# Designing a minibinder against a PadR family regulator

This site on a PadR family transcriptional regulator from Bacillota poses a problem of mixed chemistry. Tyrosine rings lie among flexible, positively charged arginines, beside a loop of glycines and a proline. A binder has to cover the nonpolar surface while compensating any polar group it takes out of water.

Target sequence: MDGQMKKGVLELCILHEVAKKETYGYEILNTIGGVFPGMDRSTVYGVLRRLNADGSTEARMGSGESGGPQRRYYRITESGRAALRELTAEWNAILGAVRKLGIER

Starting minibinder, 94 residues: SIEDIFLEAADGVAAGWGASAFAGERYLIPFLDAVVDYLERERGFTWRELERRMPELFAIVERVYRRMRRAVRSGDFPEARARARRRHRRRRRR

Modelled complex:
């Protein structure tokens, strides 16, 4: 899979997960890694941080377990919800095209 | 080298953390966040520079994190922490 296609799919998946509930990086990397076992964790982390830097998510520091370091928690912004809608529409258009060609088998 | 700078940052952060942070894998990402923050704050990296080198940075951070985890499991954490501090100081002085 082309590197740009991987990053686009990751943006969709990460924004979808963050839109469900506020979450933190370890949880996101675990969830994505479970769905895409060959996906490089550094790539997932890089996309997660870029979405935050671009304003699609916002972060706060919160307590982990007692005695542990603080965790960075992400939640989706209005800008991120708009990006998620656009990415979802693009993905559905791709699925529709692929299905018309009969590739999904 | 850029690798030496990344190691210096990871060692510095590790030397400031307690054993509980290394008892499992769940603080790996907070550890990476702290290393990124250190590089931006103390070494003047931009996020764009770090993003471009994220595969290398992530690998180095994982290596240091796992070294500290092994030390916790084997009862050697105080010595491992002291060694990380010495490596950090040595590399920072170049």
């Amino acid at each position: 899979m082309d590197g740009q296609m991987k990053k686009g799919v990751l943006e969709l998946c990460i924004l979808h997960e963050v839109a469900k509930k506020e979450t933190y990086g370890y949880e996101i990397l675990n969830t994505i890694g479970g769905v895409f076992p060959g996906m490089d964790r550094s790539t997932v982390y890089g996309v997660l941080r870029r979405l935050n830097a671009d304003g699609s998510t916002e972060a706060r520091m919160g307590s982990g377990e007692s005695g542990g370091p603080q965790r960075r928690y992400y939640r989706i912004t209005e800008s991120g919800r708009a990006a998620l809608r656009e990415l979802t529409a693009e993905w559905n258009a791709i699925l529709g095209a692929v299905r018309k060609l009969g590739i999904e088998r | 080298s850029i690798e030496d700078i990344f190691l210096e940052a990871a060692d510095g952060v590790a030397a400031g953390w307690g054993a509980s942070a290394f008892a499992g894998e769940r603080y790996l990402i907070p550890f990476l966040d702290a290393v990124v923050d250190y590089l931006e704050r103390e070494r003047g990296f931009t996020w764009r520079e770090l993003e471009r080198r994220m595969p290398e940075l992530f690998a180095i951070v994982e290596r240091v994190y796992r070294r500290m985890r092994r030390a916790v499991r084997s009862g050697d954490f105080p010595e491992a922490r002291a060694r990380a501090r010495r490596r950090h100081r040595r590399r920072r002085r170049r």

All structures and binding effects described here are computed, and none has been measured. The binder meets the target mainly through its helices 3 and 4. At each step, a script makes one or more replacements in the baseline, meaning the best design so far. Replacements are always in the binder, and target residues are identified as such.

## Helix 4 and its border with helix 3

Step 1 makes F58W in helix 4, where the phenylalanine rests against target L29, R41, S42 and Y45. In terms of predicted binding, the replacement is neither a gain nor a loss, and the baseline stands. Tryptophan touches the same residues, which suggests that the site has room for a larger ring system but gets little from it.

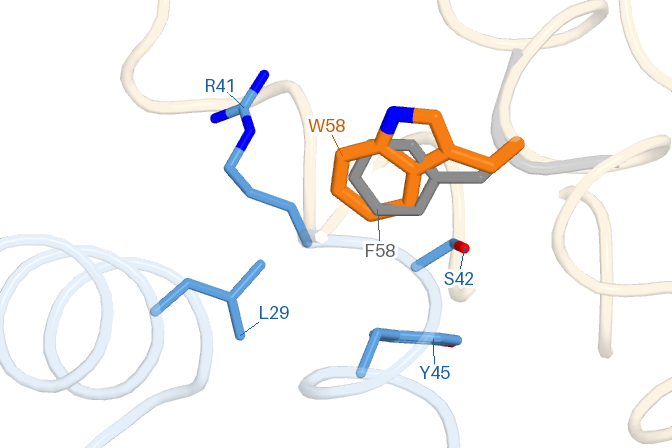
F58W beside target L29, R41, S42 and Y45, with the old side chain in gray, the new one in orange and target residues in blue. Here and below, any dashes link polar atoms that lie close in one sampled model; some don't hold up in repeat predictions, and the text doesn't count them.

Step 2 tries F58L, exchanging that same ring for a branched aliphatic side chain. Modelled binding is far worse than that of the baseline, so F58 stays. Leucine still reaches target R41 and S42, but not L29 or Y45. Hydrophobicity alone seems insufficient here, and a broad, flat side chain probably spans the patch better.

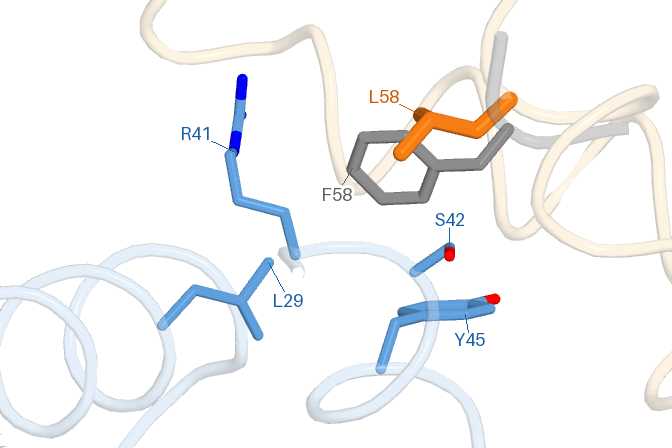
F58L with target L29, R41, S42 and Y45.

Step 3 makes M54S, one helical turn away, where methionine lies against target S42 and Y45. Modelling suggests that the binder loses much of its affinity, and the replacement is dropped. The variant cannot be placed reliably on the target, so there are no new contacts to read. Serine is plausibly too short and polar to fill the space methionine leaves.

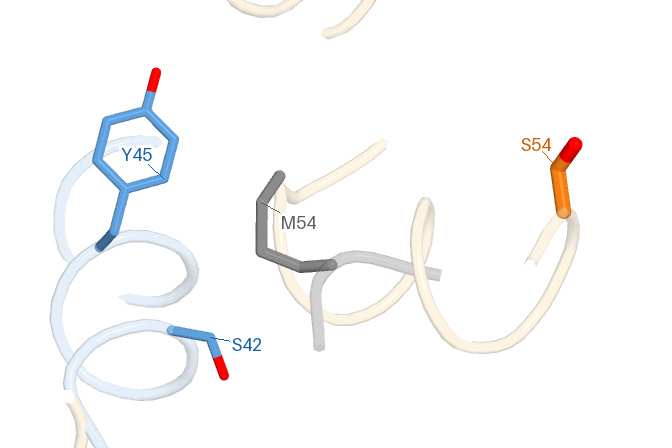
M54S laid onto the earlier design's pose, with target S42 and Y45.

Step 4 combines L32M/W47R. L32 in helix 3 touches target Y45, and W47 in helix 4 leans on target R49. The pair is a large setback for predicted binding and is discarded. M32 keeps the tyrosine contact, whereas R47 touches target A53 instead of R49, and binder E51 loses its salt bridge to target R50. A positive charge beside these target arginines is a likely cost, though this step cannot separate the two replacements.

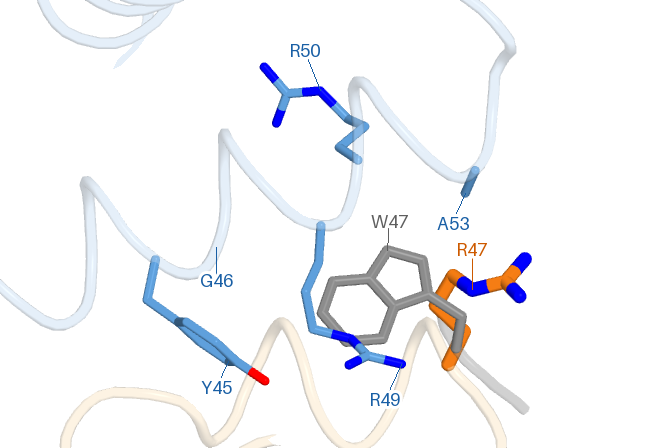
W47R with target Y45, G46, R49, R50 and A53.

Step 5 makes W47M alone, again removing the ring that leans on target R49. Computed binding is better than that of the baseline, and this design becomes the new baseline. Methionine touches both target R49 and A53. In helix 3, V36 now meets target Y45 and R49, and D37 gains a salt bridge to target R49, although some packing on target Y26 and L29 is lost. A slimmer, flexible, uncharged side chain may let both helices settle around the arginine.

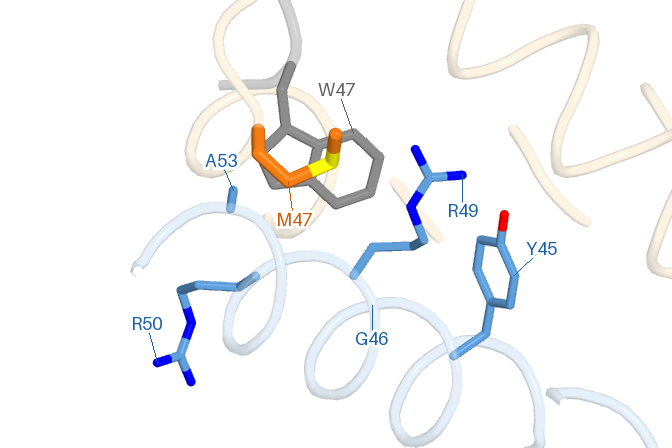
W47M with target Y45, G46, R49, R50 and A53.

## The charged contacts and the target loop

Step 6 makes D33E in helix 3. The aspartate hydrogen-bonds to target Y45 and forms a salt bridge with target R49. Modelling points to a large loss of affinity, so D33 stays. Glutamate lies against target Y45 and R72 and hydrogen-bonds to target Y74, giving up the original polar links. Since the charge is unchanged, the likely cause is the extra methylene, which carries the carboxylate away from its partners.

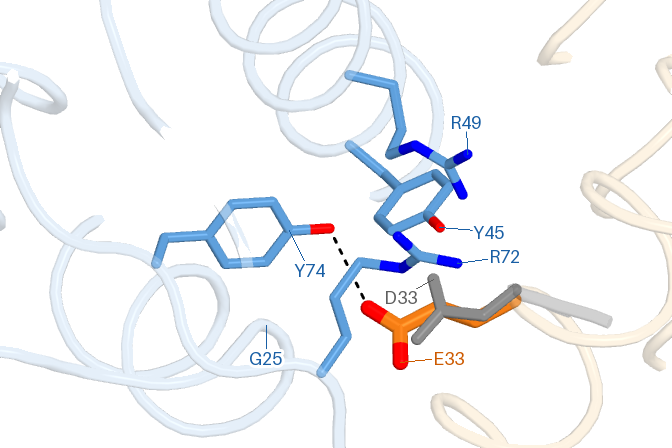
D33E with target G25, Y45, R49, R72 and Y74.

Step 7 pairs E51Y/M54E in helix 4. In the baseline, E51 forms salt bridges with target K7 and R50 and touches target G46, while M54 covers target S42, Y45 and G46. In terms of predicted binding, this is a long way backward, and neither replacement is kept. No dependable bound arrangement emerges. Removing the salt bridges and putting a charge into a packed position could each be costly, but their shares are unknown.

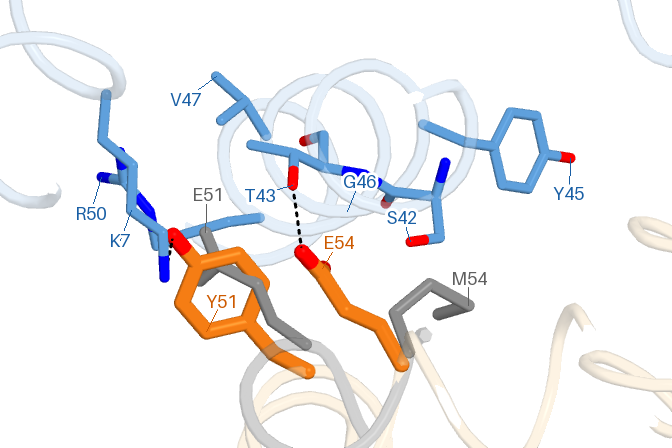
E51Y/M54E with nearby target residues, including K7, S42, Y45, G46 and R50.

Step 8 makes Y27N/P30D in helix 3. Y27 rests on G68 and P69 of the target loop, and P30 only grazes target P69, Q70 and R71. Binding is predicted to be better than that of the baseline, and both replacements are carried forward with W47M. Each new residue touches target P69, while N27 hydrogen-bonds to target R71 and D30 forms a salt bridge with it. Binder R26 also gains contacts with target Y24 and Y26. Giving target R71 polar partners probably helps, though neither replacement can take the credit alone.

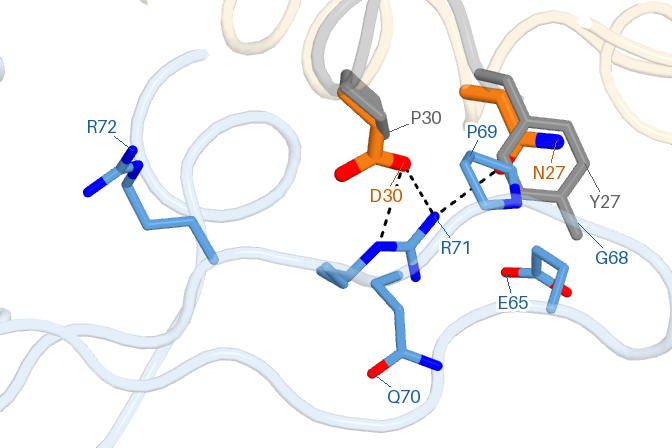
Y27N/P30D with target E65, G68, P69, Q70, R71 and R72.

Step 9 combines D33N/R48L. D33 holds target Y45 and R49 and now also touches target R72, while R48 in helix 4 has no lasting target contact. The binder is modelled to lose a great deal of affinity, and the baseline is unchanged. N33 hydrogen-bonds to target Y45 and R49 but cannot form a salt bridge, and binder E40 loses its own bridge to that arginine. L48 makes no lasting contact either. The missing charge at position 33 is the likelier cause, although R48L could act indirectly.

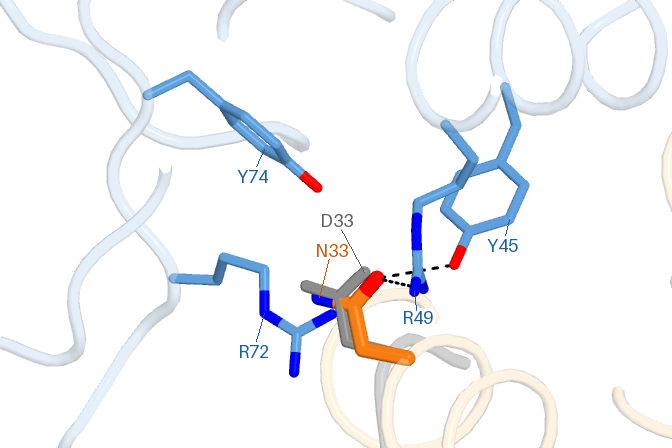
D33N with target Y45, R49, R72 and Y74.

Step 10 makes L32R/E62K. L32 sits against target Y45, and E62 in helix 4 forms a salt bridge with target R41. For computed binding, the pair is a major setback and is dropped. The variant's position on the target is too uncertain to describe. Both replacements add positive charge opposite an already positive surface, so repulsion is a reasonable guess, as is the cost of burying an arginine.

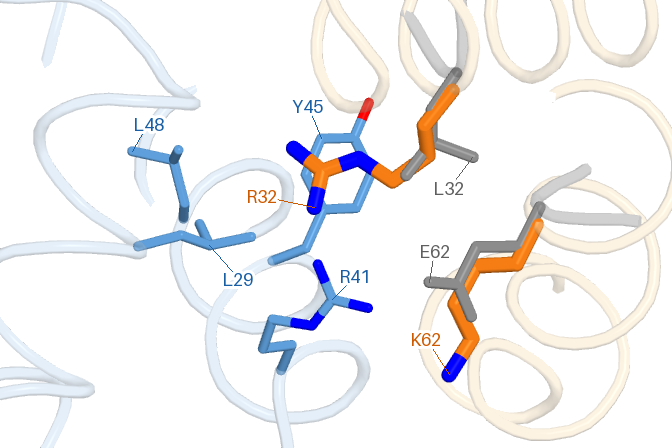
L32R/E62K laid onto the earlier design's pose, with target L29, R41, Y45 and L48.

Step 11 tries R26M/P55Q. R26 in helix 3 hydrogen-bonds to target Y24, touches target Y26 and pairs with target E65. Its backbone bonds to target R71, whose like charge lies close by. P55 in helix 4 just brushes target S42. Predicted binding is on par with that of the baseline, which stays. M26 touches target P69, Q55 remains marginal, and binder N27 trades its contacts with target P69 and R71 for target Y26. Relief of repulsion may offset the lost polar bonds.

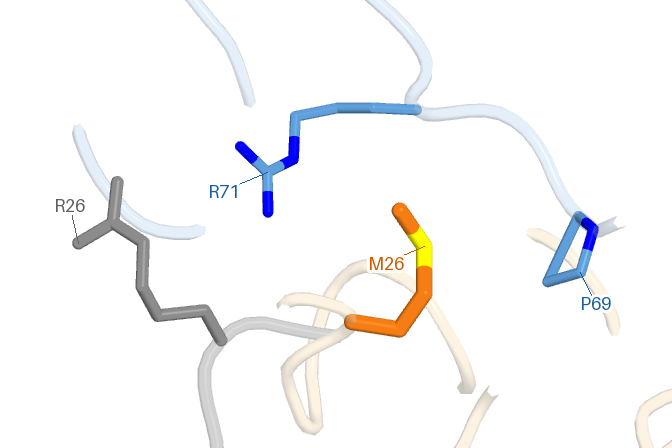
R26M with target P69 and R71, the old binder laid onto the new pose.

## The nonpolar patch and its surroundings

Step 12 makes M47L, at the methionine that contacts target R49 and A53. Modelling suggests that the binder retains its affinity, and M47 remains in the baseline. Leucine keeps the contact with target R49 but not A53, so touching the alanine appears dispensable. A medium-sized nonpolar side chain seems to be enough here.

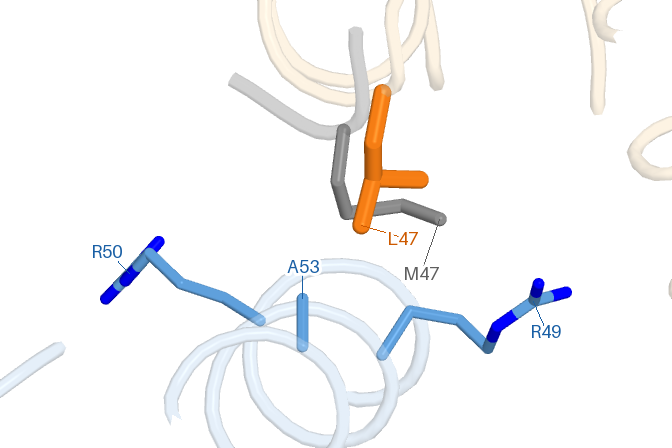
M47L with target R49, R50 and A53.

Step 13 makes I29H in helix 3, where isoleucine nestles among target G25, Y26, L29 and Y45. In terms of expected binding, this is a move backward, and I29 stays. Histidine keeps the other neighbours but loses target Y45, and binder E40 loses its salt bridge to target R49. The polar, flat ring probably fits this largely nonpolar spot less well than a branched hydrocarbon does.

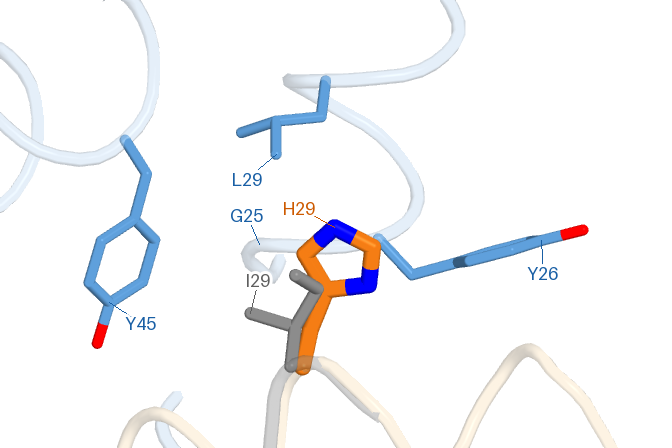
I29H with target G25, Y26, L29 and Y45.

Step 14 makes E79R in helix 5, where glutamate has no persistent contact with the target. Computed binding matches that of the baseline, and the replacement is not adopted. Arginine finds no partner on the target either. The charge reversal is presumably too far from the interface to matter.

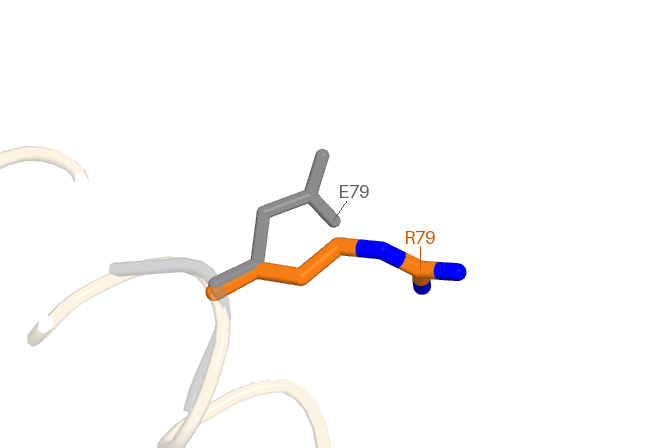
E79R, with no target residue near enough to be drawn.

Step 15 combines N27Y/F58E. N27 touches target P69 and bonds to target R71, while F58 covers target L29, R41, S42 and Y45. The binder is predicted to lose affinity, so neither replacement is kept. Y27 returns to target G68 and P69 and hydrogen-bonds to target E65. E58 forms a salt bridge with target R41 and bonds to the backbone of target S42, but leaves target L29 and Y45. These polar links may partly repay the lost ring packing, though the effect of N27Y cannot be separated out.

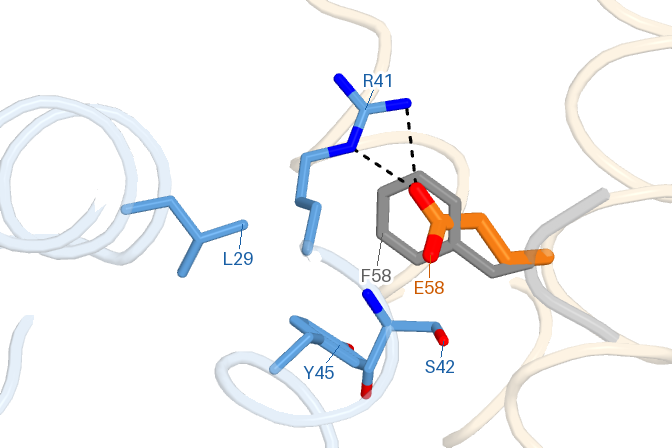
F58E with target L29, R41, S42 and Y45.

Step 16 makes L32M by itself, at the leucine that touches target Y45. For modelled binding it is neither a gain nor a loss, and the baseline keeps L32. Methionine preserves the tyrosine contact, apparently serving as an equivalent nonpolar partner. This points to W47R as the main liability in step 4, although the baseline has changed since then.

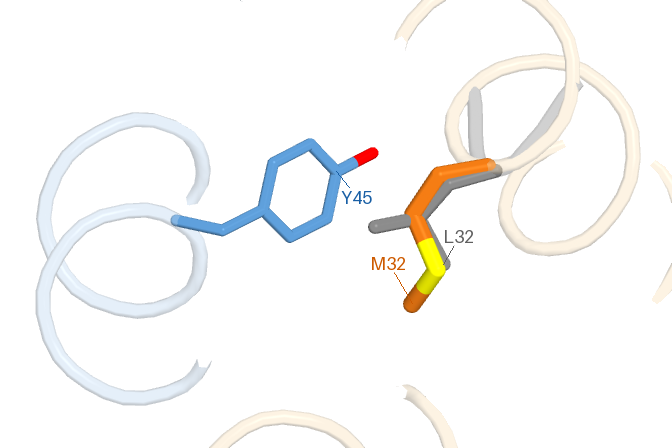
L32M with target Y45.

Step 17 makes D30Y. The aspartate lies against target P69 and R71 and forms a salt bridge with the latter. Predicted binding is worse than that of the baseline, so D30 stays. Tyrosine touches target Y24, P69 and R71 and hydrogen-bonds to the arginine, but the salt bridge is gone. Binder S20 and R26 also lose polar links to the target. The added packing seems not to make up for these losses, which supports a role for the charge introduced in step 8.

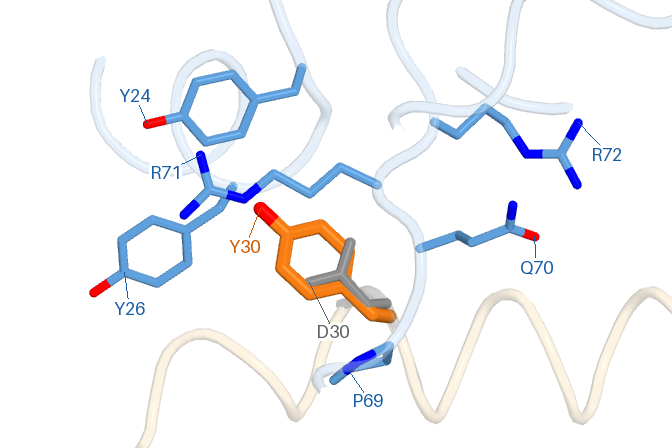
D30Y with target Y24, Y26, P69, Q70, R71 and R72.

Step 18 makes F58Y, adding a hydroxyl to the ring that sits among target L29, R41, S42 and Y45. Modelling suggests a large loss of affinity, and F58 is kept. The binder shifts on the target, leaving Y58 without a stable contact, while binder W17, S20 and R26 lose their links to target P69, G67 and Y24, respectively. Because tryptophan is tolerated, bulk alone is an unlikely explanation. The hydroxyl may lack room or a bonding partner at the ring's tip, but the contacts do not settle this.

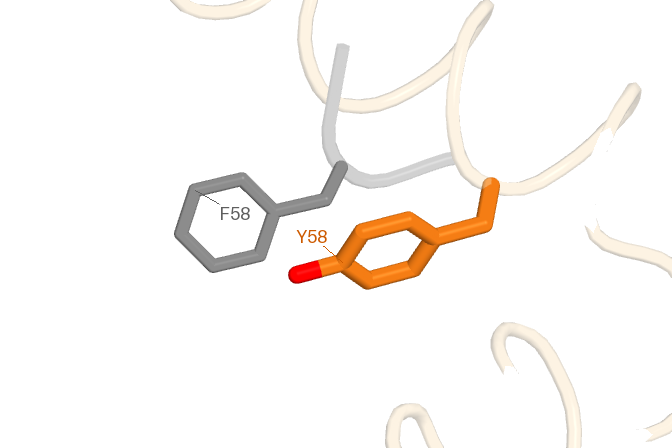
F58Y, with the old binder laid onto the new pose and no target residue near enough to be drawn.

## The whole interface

The best design is the baseline reached in step 8, carrying Y27N/P30D/W47M. It is predicted to bind better than the starting design, and its interface is modelled with confidence.

Final sequence: SIEDIFLEAADGVAAGWGASAFAGERNLIDFLDAVVDYLERERGFTMRELERRMPELFAIVERVYRRMRRAVRSGDFPEARARARRRHRRRRRR

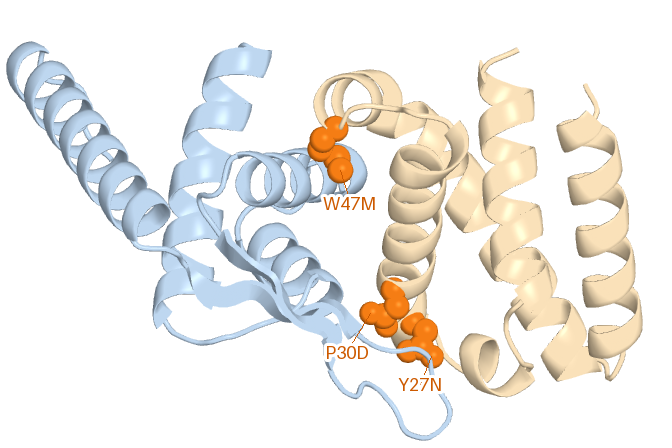
The final complex, with the target in pale blue, the binder in pale orange and the side chains that differ from the start as orange spheres.

## What this target wants from a binder

The predictions favor a nonpolar centre around target Y45, built from binder positions 29, 32, 54 and 58. Isoleucine is preferred to histidine at 29, and leucine or methionine serves at 32. Methionine is the best of the residues tried at 54. Position 58 does best with phenylalanine or tryptophan. Nearby, position 47 favors methionine or leucine against target R49.

Around that centre, the predictions favor acidic side chains facing the target's positive charges. Aspartate suits position 33, where both length and charge appear to matter, and position 30, where it joins binder N27 in holding target R71. Binder D37, E40, E51 and E62 add modelled salt bridges, though none is tested alone. Binder positions 26, 55 and 79 tolerate the replacements tried.

The changes to avoid, on these predictions, are small or polar side chains in the packed centre, leucine or tyrosine at 58, and loss of the aspartate at 30 or 33. New positive charges facing target R41, R49 or R50 also look unfavorable, although that evidence comes only from paired replacements.